Reading the interface of a minibinder against an NTF2 family protein

The binder covers a patch where helices, strands and loops of the target meet, a surface of hydrophobic and aromatic side chains mixed with polar and charged ones. The target is a nuclear transport factor 2 (NTF2) family protein from Alphaproteobacteria, possibly a single domain of it.

Target sequence: MPDNTVAENVRAAVQFYLDALYFGDVEGFRAVFHPRAQLYSATDGKLVNLNVNAYLDLVANRPSPQEKGDERQDEILALSVASPTTAHARVRDVYLPKRFIDDLTFVLVDGKWQIVSKVWHFDL

Starting binder, 79 residues: MIFLLNNDTIREYIRQGKRKEAKKEYRELFEQYLIILKGSLSPEELKELYKAYEKGLKEIDKKGSKKKKKSKKKKKKNQ

The two are predicted to dock like this:
């Protein structure tokens, strides 16, 4: 069983990620993503692959869910801390009418839990 | 800041004078954004997104031409 403090720290990083999504917080994303993170999706069978800078440009150039007036509909579906330096979270979030499932892989680097992989699928 | 032109790969192609490759990479990146955003933007927001995209295409061409013109102007002044 993971240490409750470790699990609480990972949960805090996941919550920070969800807040950054809702508010369109580019600097928040820069803080929670490791600079070398990769982001993937194949919702329609075609691979989408962004690095962090490309994702931050996307966030900066769209209205945030908060700016769109969307009600917040995020949820942590699963959280697993399997080792001292690795963790995974599955979350639900929205950019309406799209509804996302994100799989996030975290590593602990220099005392900070950072996302190194985001893989998502969305439905309409 | 010009939409999508902070991308290191695109900037390196521009530096090398490889405008076709820069535009191809720029288009491919934009198409990925459309997969994520289309259907979630109002018609007006989508129109503004395409407008920013077209501006970036023009900037890829402009940056190459500006560099060449600046170099020729410098030589002419020294003669």
């Amino acid at each position: 069983m993971p240490d409750n403090t470790v699990a609480e720290n990972v949960r805090a990083a996941v919550q920070f990620y969800l807040d950054a999504l809702y508010f369109g917080d580019v600097e928040g994303f820069r803080a929670v993503f490791h600079p070398r993170a990769q982001l993937y999706s194949a919702t329609d069978g075609k691979l989408v692959n962004l690095n962090v800078n490309a994702y931050l440009d996307l966030v900066a150039n769209r209205p945030s869910p908060q700016e769109k007036g969307d009600e917040r509909q995020d949820e942590i579906l699963a959280l697993s801390v399997a080792s001292p330096t690795t963790a995974h979270a599955r979350v639900r979030d929205v950019y309406l009418p799209k509804r996302f499932i994100d799989d996030l892989t975290f590593v602990l680097v220099d005392g900070k839990w950072q996302i190194v992989s985001k893989v998502w699928h969305f439905d309409l | 800041m010009i939409f999508l032109l902070n991308n290191d790969t695109i900037r390196e192609y521009i530096r090398q004078g490889k405008r076709k490759e820069a535009k191809k990479e720029y288009r491919e990146l934009f198409e990925q954004y459309l997969i994520i955003l289309k259907g979630s933007l109002s018609p007006e927001e989508l129109k503004e997104l395409y407008k920013a995209y077209e501006k970036g295409l023009k900037e890829i061409d402009k940056k190459g031409s500006k560099k060449k013109k600046k170099s020729k102007k410098k030589k002419k002044k020294n003669q």

All structures and shifts in binding described here are computed, and none has been checked by measurement. Each variant is built on and compared with the parent, the best design so far. Changes always refer to the binder.

1. I35L alters the binder's second helix, where Ile35 rests against target Val48. In its presence, predicted binding appears diminished. No reliable pose emerges, so we can only infer that isoleucine's branching near the backbone fits this spot better.

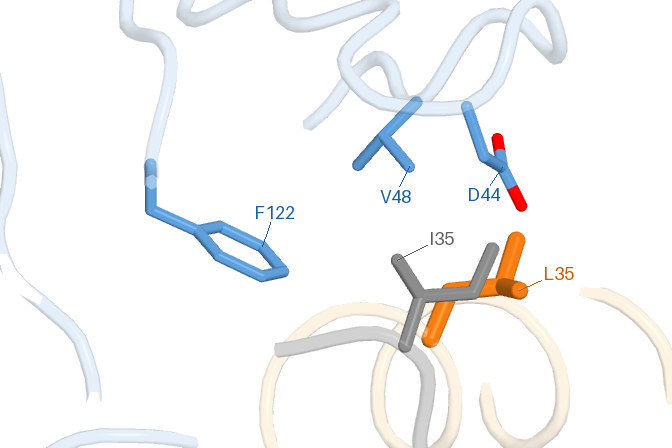
I35L near target Asp44, Val48 and Phe122, with the old side chain gray, the new one orange and target residues blue. In every panel, a dashed line is a polar contact in that particular model; the discussion ignores those that don't recur across predictions.

2. S40F replaces a loop serine that lies against target Tyr95 and hydrogen-bonds to Lys98 and the backbone of Tyr95 and Leu96, while its own backbone bonds to Lys68. The change makes predicted binding much weaker. The model cannot place the binder with confidence, plausibly because phenylalanine adds bulk and lacks the hydroxyl those side-chain bonds need.

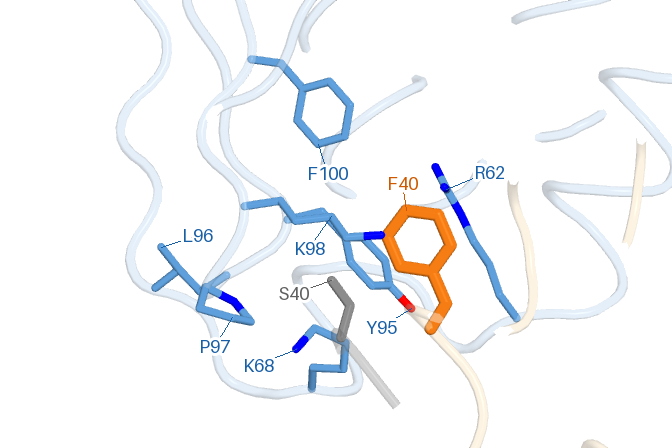
S40F among target Lys68, Tyr95, Leu96 and Lys98.

3. L37P falls at the end of the second helix, where Leu37 contacts target Leu58, Arg62 and Tyr95. In this variant, computed recognition of the target is far poorer, and the pose is uncertain. Proline probably fails to fill leucine's space, and it may distort the helix too, having no backbone NH.

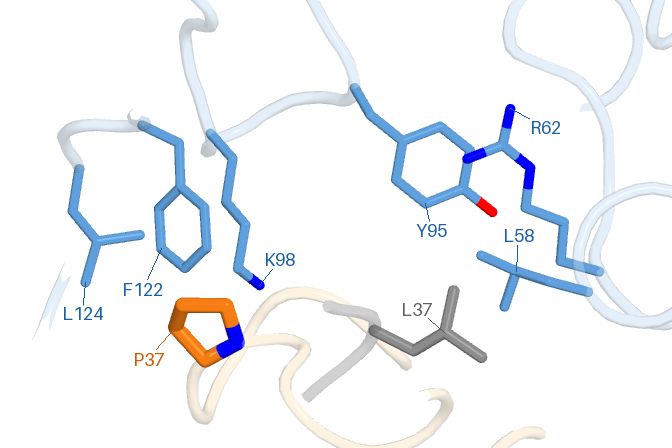
L37P, overlaid on the parent's pose, near target Leu58, Arg62 and Tyr95.

4. Q32A/Y33F/L37P combines that proline with changes to Gln32, which touches target Val48 and Leu50, and Tyr33, which touches Leu50 and Leu58. These two also hydrogen-bond to the target backbone, at Asn49 and Ala54 respectively. The prediction marks this as probably a much worse binder, again without a dependable pose. Since L37P alone does comparable damage, we cannot judge its companions.

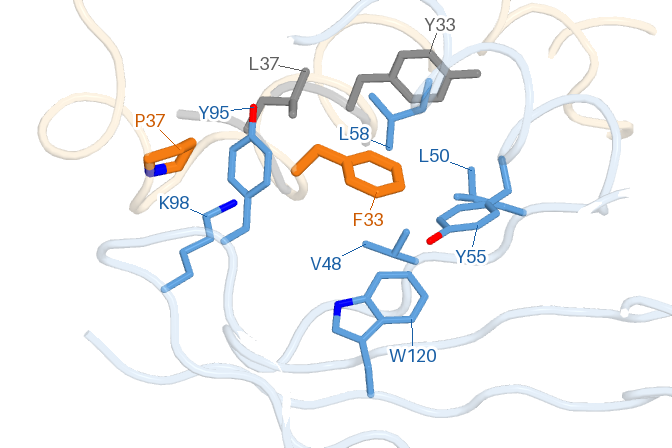
Y33F/L37P near target Leu50, Leu58 and Tyr95.

5. I36L changes a second-helix residue that sits against target Leu58 and Trp120 and bonds through its backbone to Lys98. Against the parent, the computed outcome is positive for binding. Leu36 keeps Trp120 and the backbone bond but trades Leu58 for Phe100, and binder Ile35 now reaches target Phe122. Leucine's more distant branch seems to suit this aromatic cluster, and the variant becomes the parent.

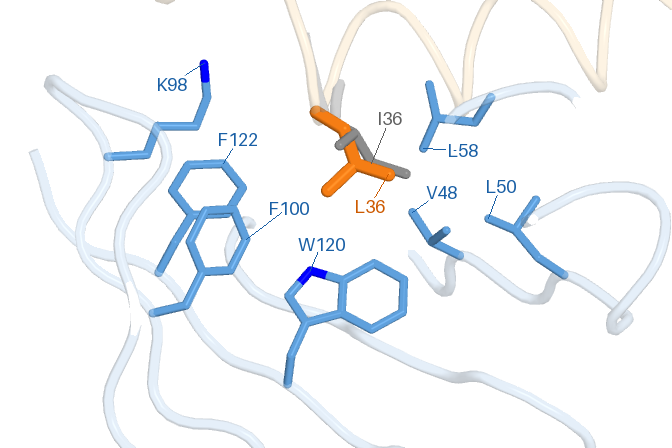
I36L with target Leu58, Lys98, Phe100 and Trp120.

6. S40V puts a small branched side chain in place of the serine bonded to target Tyr95, Leu96 and Lys98. Predicted binding goes down sharply, and no convincing pose is found. Valine is much smaller than phenylalanine, so the missing hydroxyl looks like the shared problem, though even valine might crowd the site.

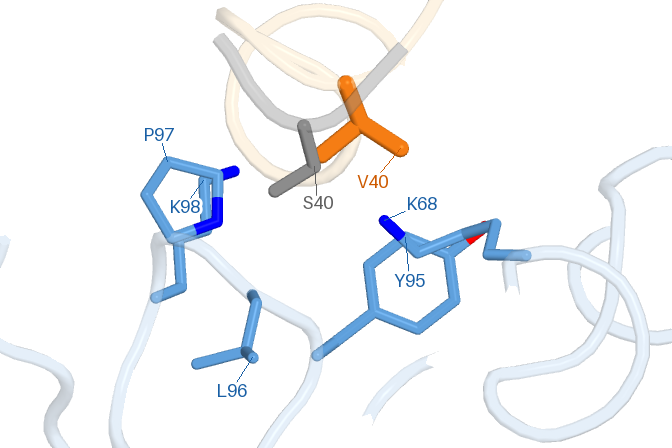
S40V beside target Tyr95, Leu96 and Lys98.

7. Y50K lies in the binder's third helix, where Tyr50 has no lasting contact with the target. With this change, predicted binding appears greatly diminished and the pose becomes unreliable. Contacts do not explain the result; perhaps the tyrosine supports the binder's own fold.

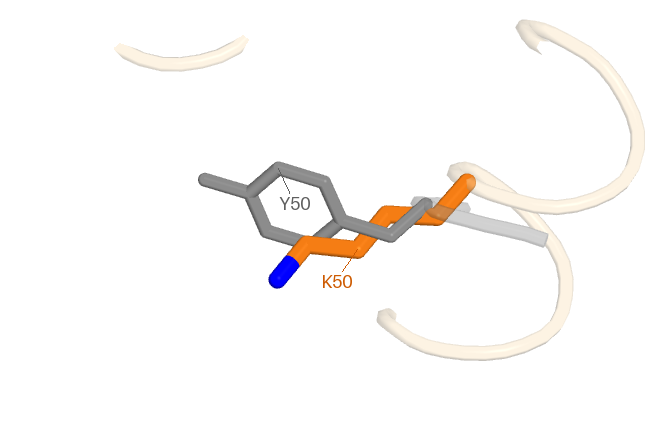
Y50K, with no target residue close enough to draw.

8. I35L is now applied to the Leu36 parent, in which Ile35 contacts both target Val48 and Phe122. It makes predicted binding weaker. Leu35 only grazes those residues, along with Asp44 and Lys98, which supports the idea that isoleucine's shape fits better. Notice that the same swap has opposite predicted effects at neighbouring positions.

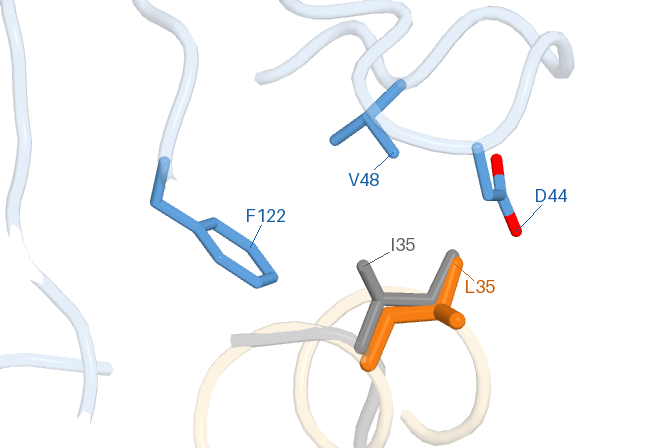
I35L near target Asp44, Val48 and Phe122.

9. S65K adds a positive charge to the third helix, at a serine that makes no steady contact with the target. In this variant, computed recognition is intact, at about the parent's level. Lys65 also stays clear of the target, presumably leaving the interface undisturbed. The parent keeps its serine.

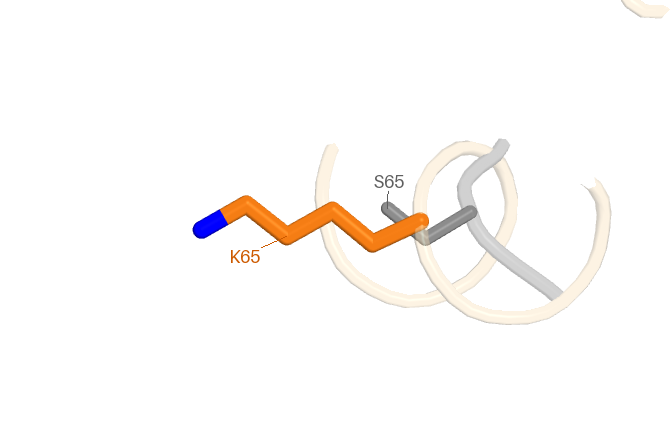
S65K, with the parent overlaid on the variant's pose and no target residue close enough to draw.

10. L37F enlarges the leucine that meets target Leu58, Arg62 and Tyr95. By prediction, this is probably a far worse binder, and it has no trustworthy pose. Phenylalanine is hydrophobic and compatible with a helix, so this result and the proline together suggest a need for leucine's particular size and shape.

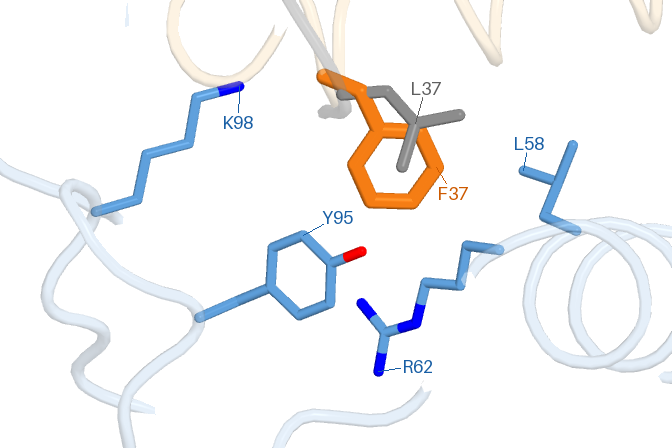
L37F among target Leu58, Arg62, Tyr95 and Lys98.

11. Y33S removes the ring that lies on target Leu50 and Leu58 and carries a hydroxyl to the Ala54 backbone. The computed outcome is negative for binding. Ser33 retains only Leu58, and binder Leu37 loses target Tyr95. Binder Phe3 and Leu4 pick up contacts around target Asp57 and Ala54, but these apparently cannot replace tyrosine's reach and surface.

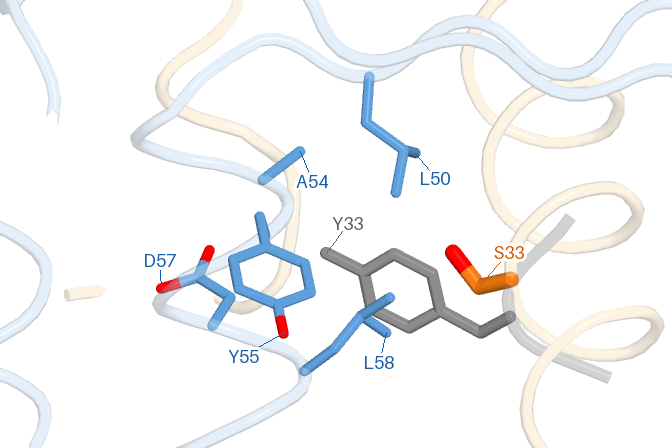
Y33S with target Leu50, Ala54, Asp57 and Leu58.

12. L49F changes a third-helix leucine that only brushes target Asn61. Predicted binding goes up. Phe49 itself makes no steady target contact in this model, but binder Phe3 gains target Asp57 and binder Leu36 gains target Leu58. The benefit may be indirect, with the larger ring adjusting how the binder packs. This variant becomes the parent.

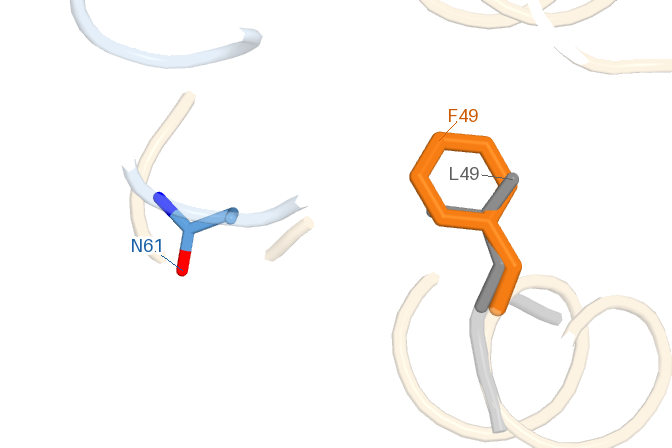
L49F near target Asn61.

13. S40W brings the largest side chain to the serine that bonds with target Tyr95, Leu96 and Lys98. In its presence, predicted binding appears severely diminished, with no credible pose. Tryptophan can donate a hydrogen bond, but it probably cannot stand in for a compact hydroxyl so close to the target backbone.

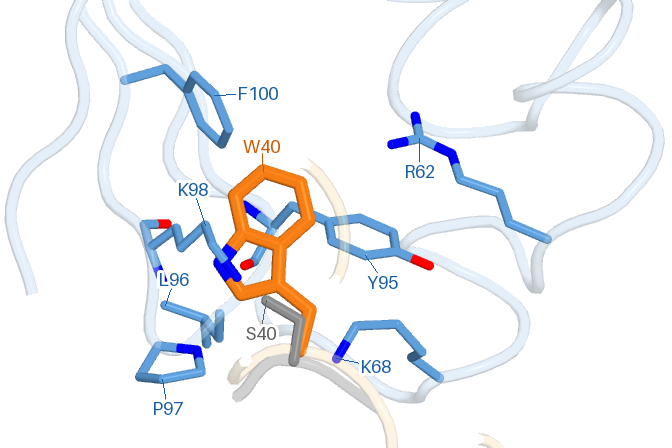
S40W, overlaid on the parent's pose, among target Lys68, Tyr95, Leu96 and Lys98.

14. F3L/L4G/E28K alters the N-terminal loop and the second helix. Phe3 rests on target Asp57 and Asn61, while Leu4 and Glu28 have no steady target contacts. Together the changes make predicted binding stronger. Leu3 keeps only Asn61, the Gly4 backbone bonds to Asp57, and binder Met1 settles on target Leu56, Asp57 and Ala60. Lys28 stays off the target, and binder Leu36 loses target Leu58. Glycine's flexibility may let the loop lie closer, but no single change can be credited. All three pass into the new parent.

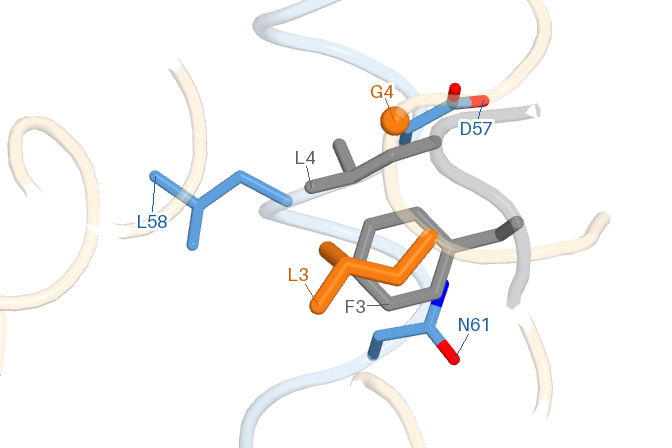
F3L/L4G with target Asp57, Leu58 and Asn61.

15. N7D introduces a negative charge at an N-terminal loop residue with no lasting target contact. In this variant, computed recognition is better. Asp7 hydrogen-bonds to target Asn51 and lies against Ala54. Binder Asn6 shifts its hydrogen bond from target Asn53 to Asp57, and binder Met1 reaches target Val26. A carboxylate is a good acceptor for an asparagine amide, which may help anchor the loop. The change is carried forward.

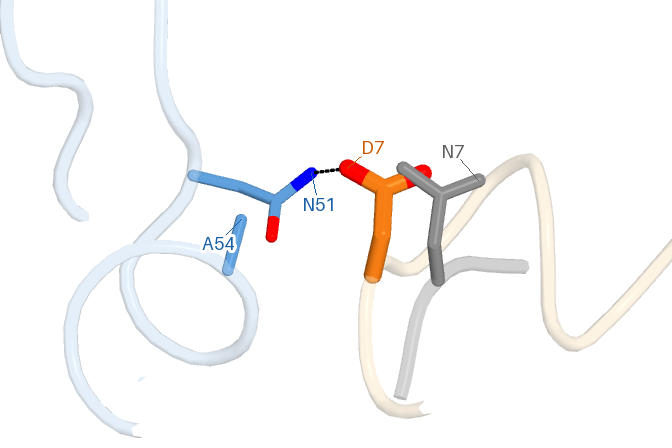
N7D beside target Asn51 and Ala54.

16. R11S shortens a first-helix arginine that just skims target Asn53. The prediction suggests this is probably a neutral change. Ser11 has no steady target contact, so the arginine's glancing one likely contributes little. The parent stays as it is.

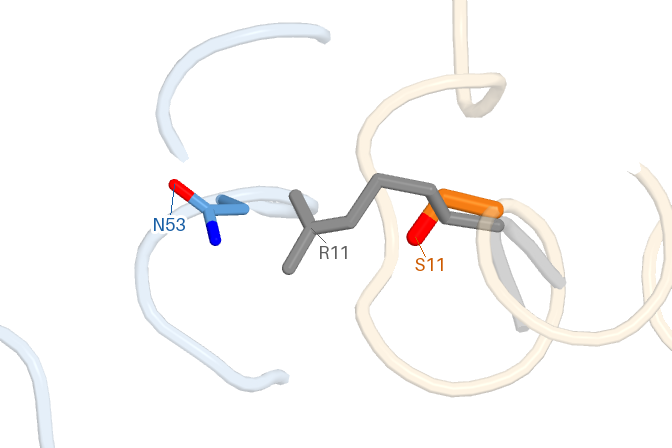
R11S near target Asn53.

17. Q32S trims the glutamine that rests on target Val48 and bonds to the Asn49 backbone. Against the parent, the computed outcome is flat for binding. Ser32 loses that bond and only grazes Val48 and Leu50, suggesting that the glutamine's contacts are dispensable here. The change is not kept.

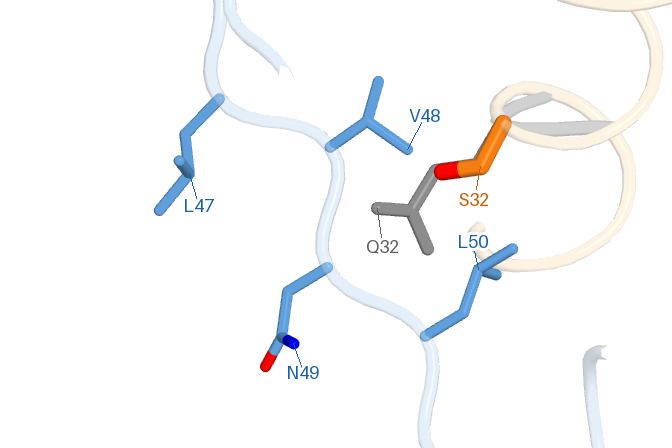
Q32S with target Val48, Asn49 and Leu50.

The best design overall is variant 15, which carries F3L/L4G/N7D/E28K/I36L/L49F. It is predicted to bind far better than the start, and its interface is modelled with confidence.

Final sequence: MILGLNDDTIREYIRQGKRKEAKKEYRKLFEQYLILLKGSLSPEELKEFYKAYEKGLKEIDKKGSKKKKKSKKKKKKNQ

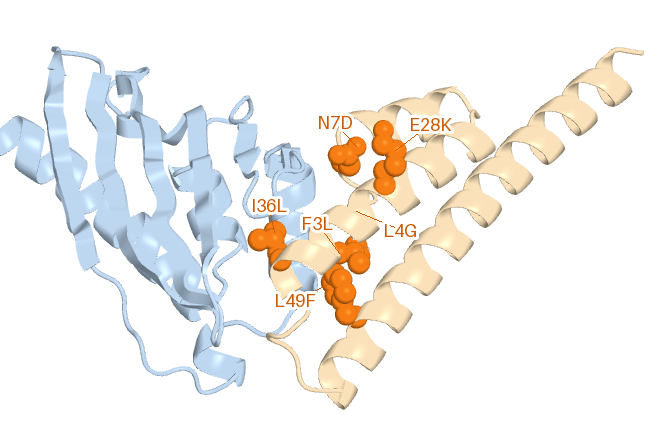
The final complex, with the target pale blue, the binder pale orange and side chains that differ from the start as orange spheres.

What does this target want? The predictions favor closely fitted hydrophobic side chains on the binder's second helix: Ile35 against target Val48 and Phe122, Leu36 against Phe100 and Trp120, and Leu37 against Leu58, Arg62 and Tyr95. They also favor tyrosine over serine at binder position 33, where the ring covers target Leu50 and Leu58 and the hydroxyl bonds to Ala54. Just past the helix, binder Ser40 appears essential as a small hydrogen-bonding partner for target Tyr95, Leu96 and Lys98.

Around this core, the predictions favor an N-terminal loop whose backbone bonds to target Asp57, with binder Met1 on the nearby helical surface and Asp7 paired with target Asn51. Phenylalanine is preferred at binder position 49, and in the final model it contacts target Leu58 and Asn61. Binder positions 11, 32 and 65 tolerate the changes tried.

The predictions argue against hydrophobic or bulky replacements for the binder's Ser40, proline or phenylalanine at 37, leucine at 35 and serine at 33. They also warn against lysine at binder position 50, even though the tyrosine there makes no steady contact with the target.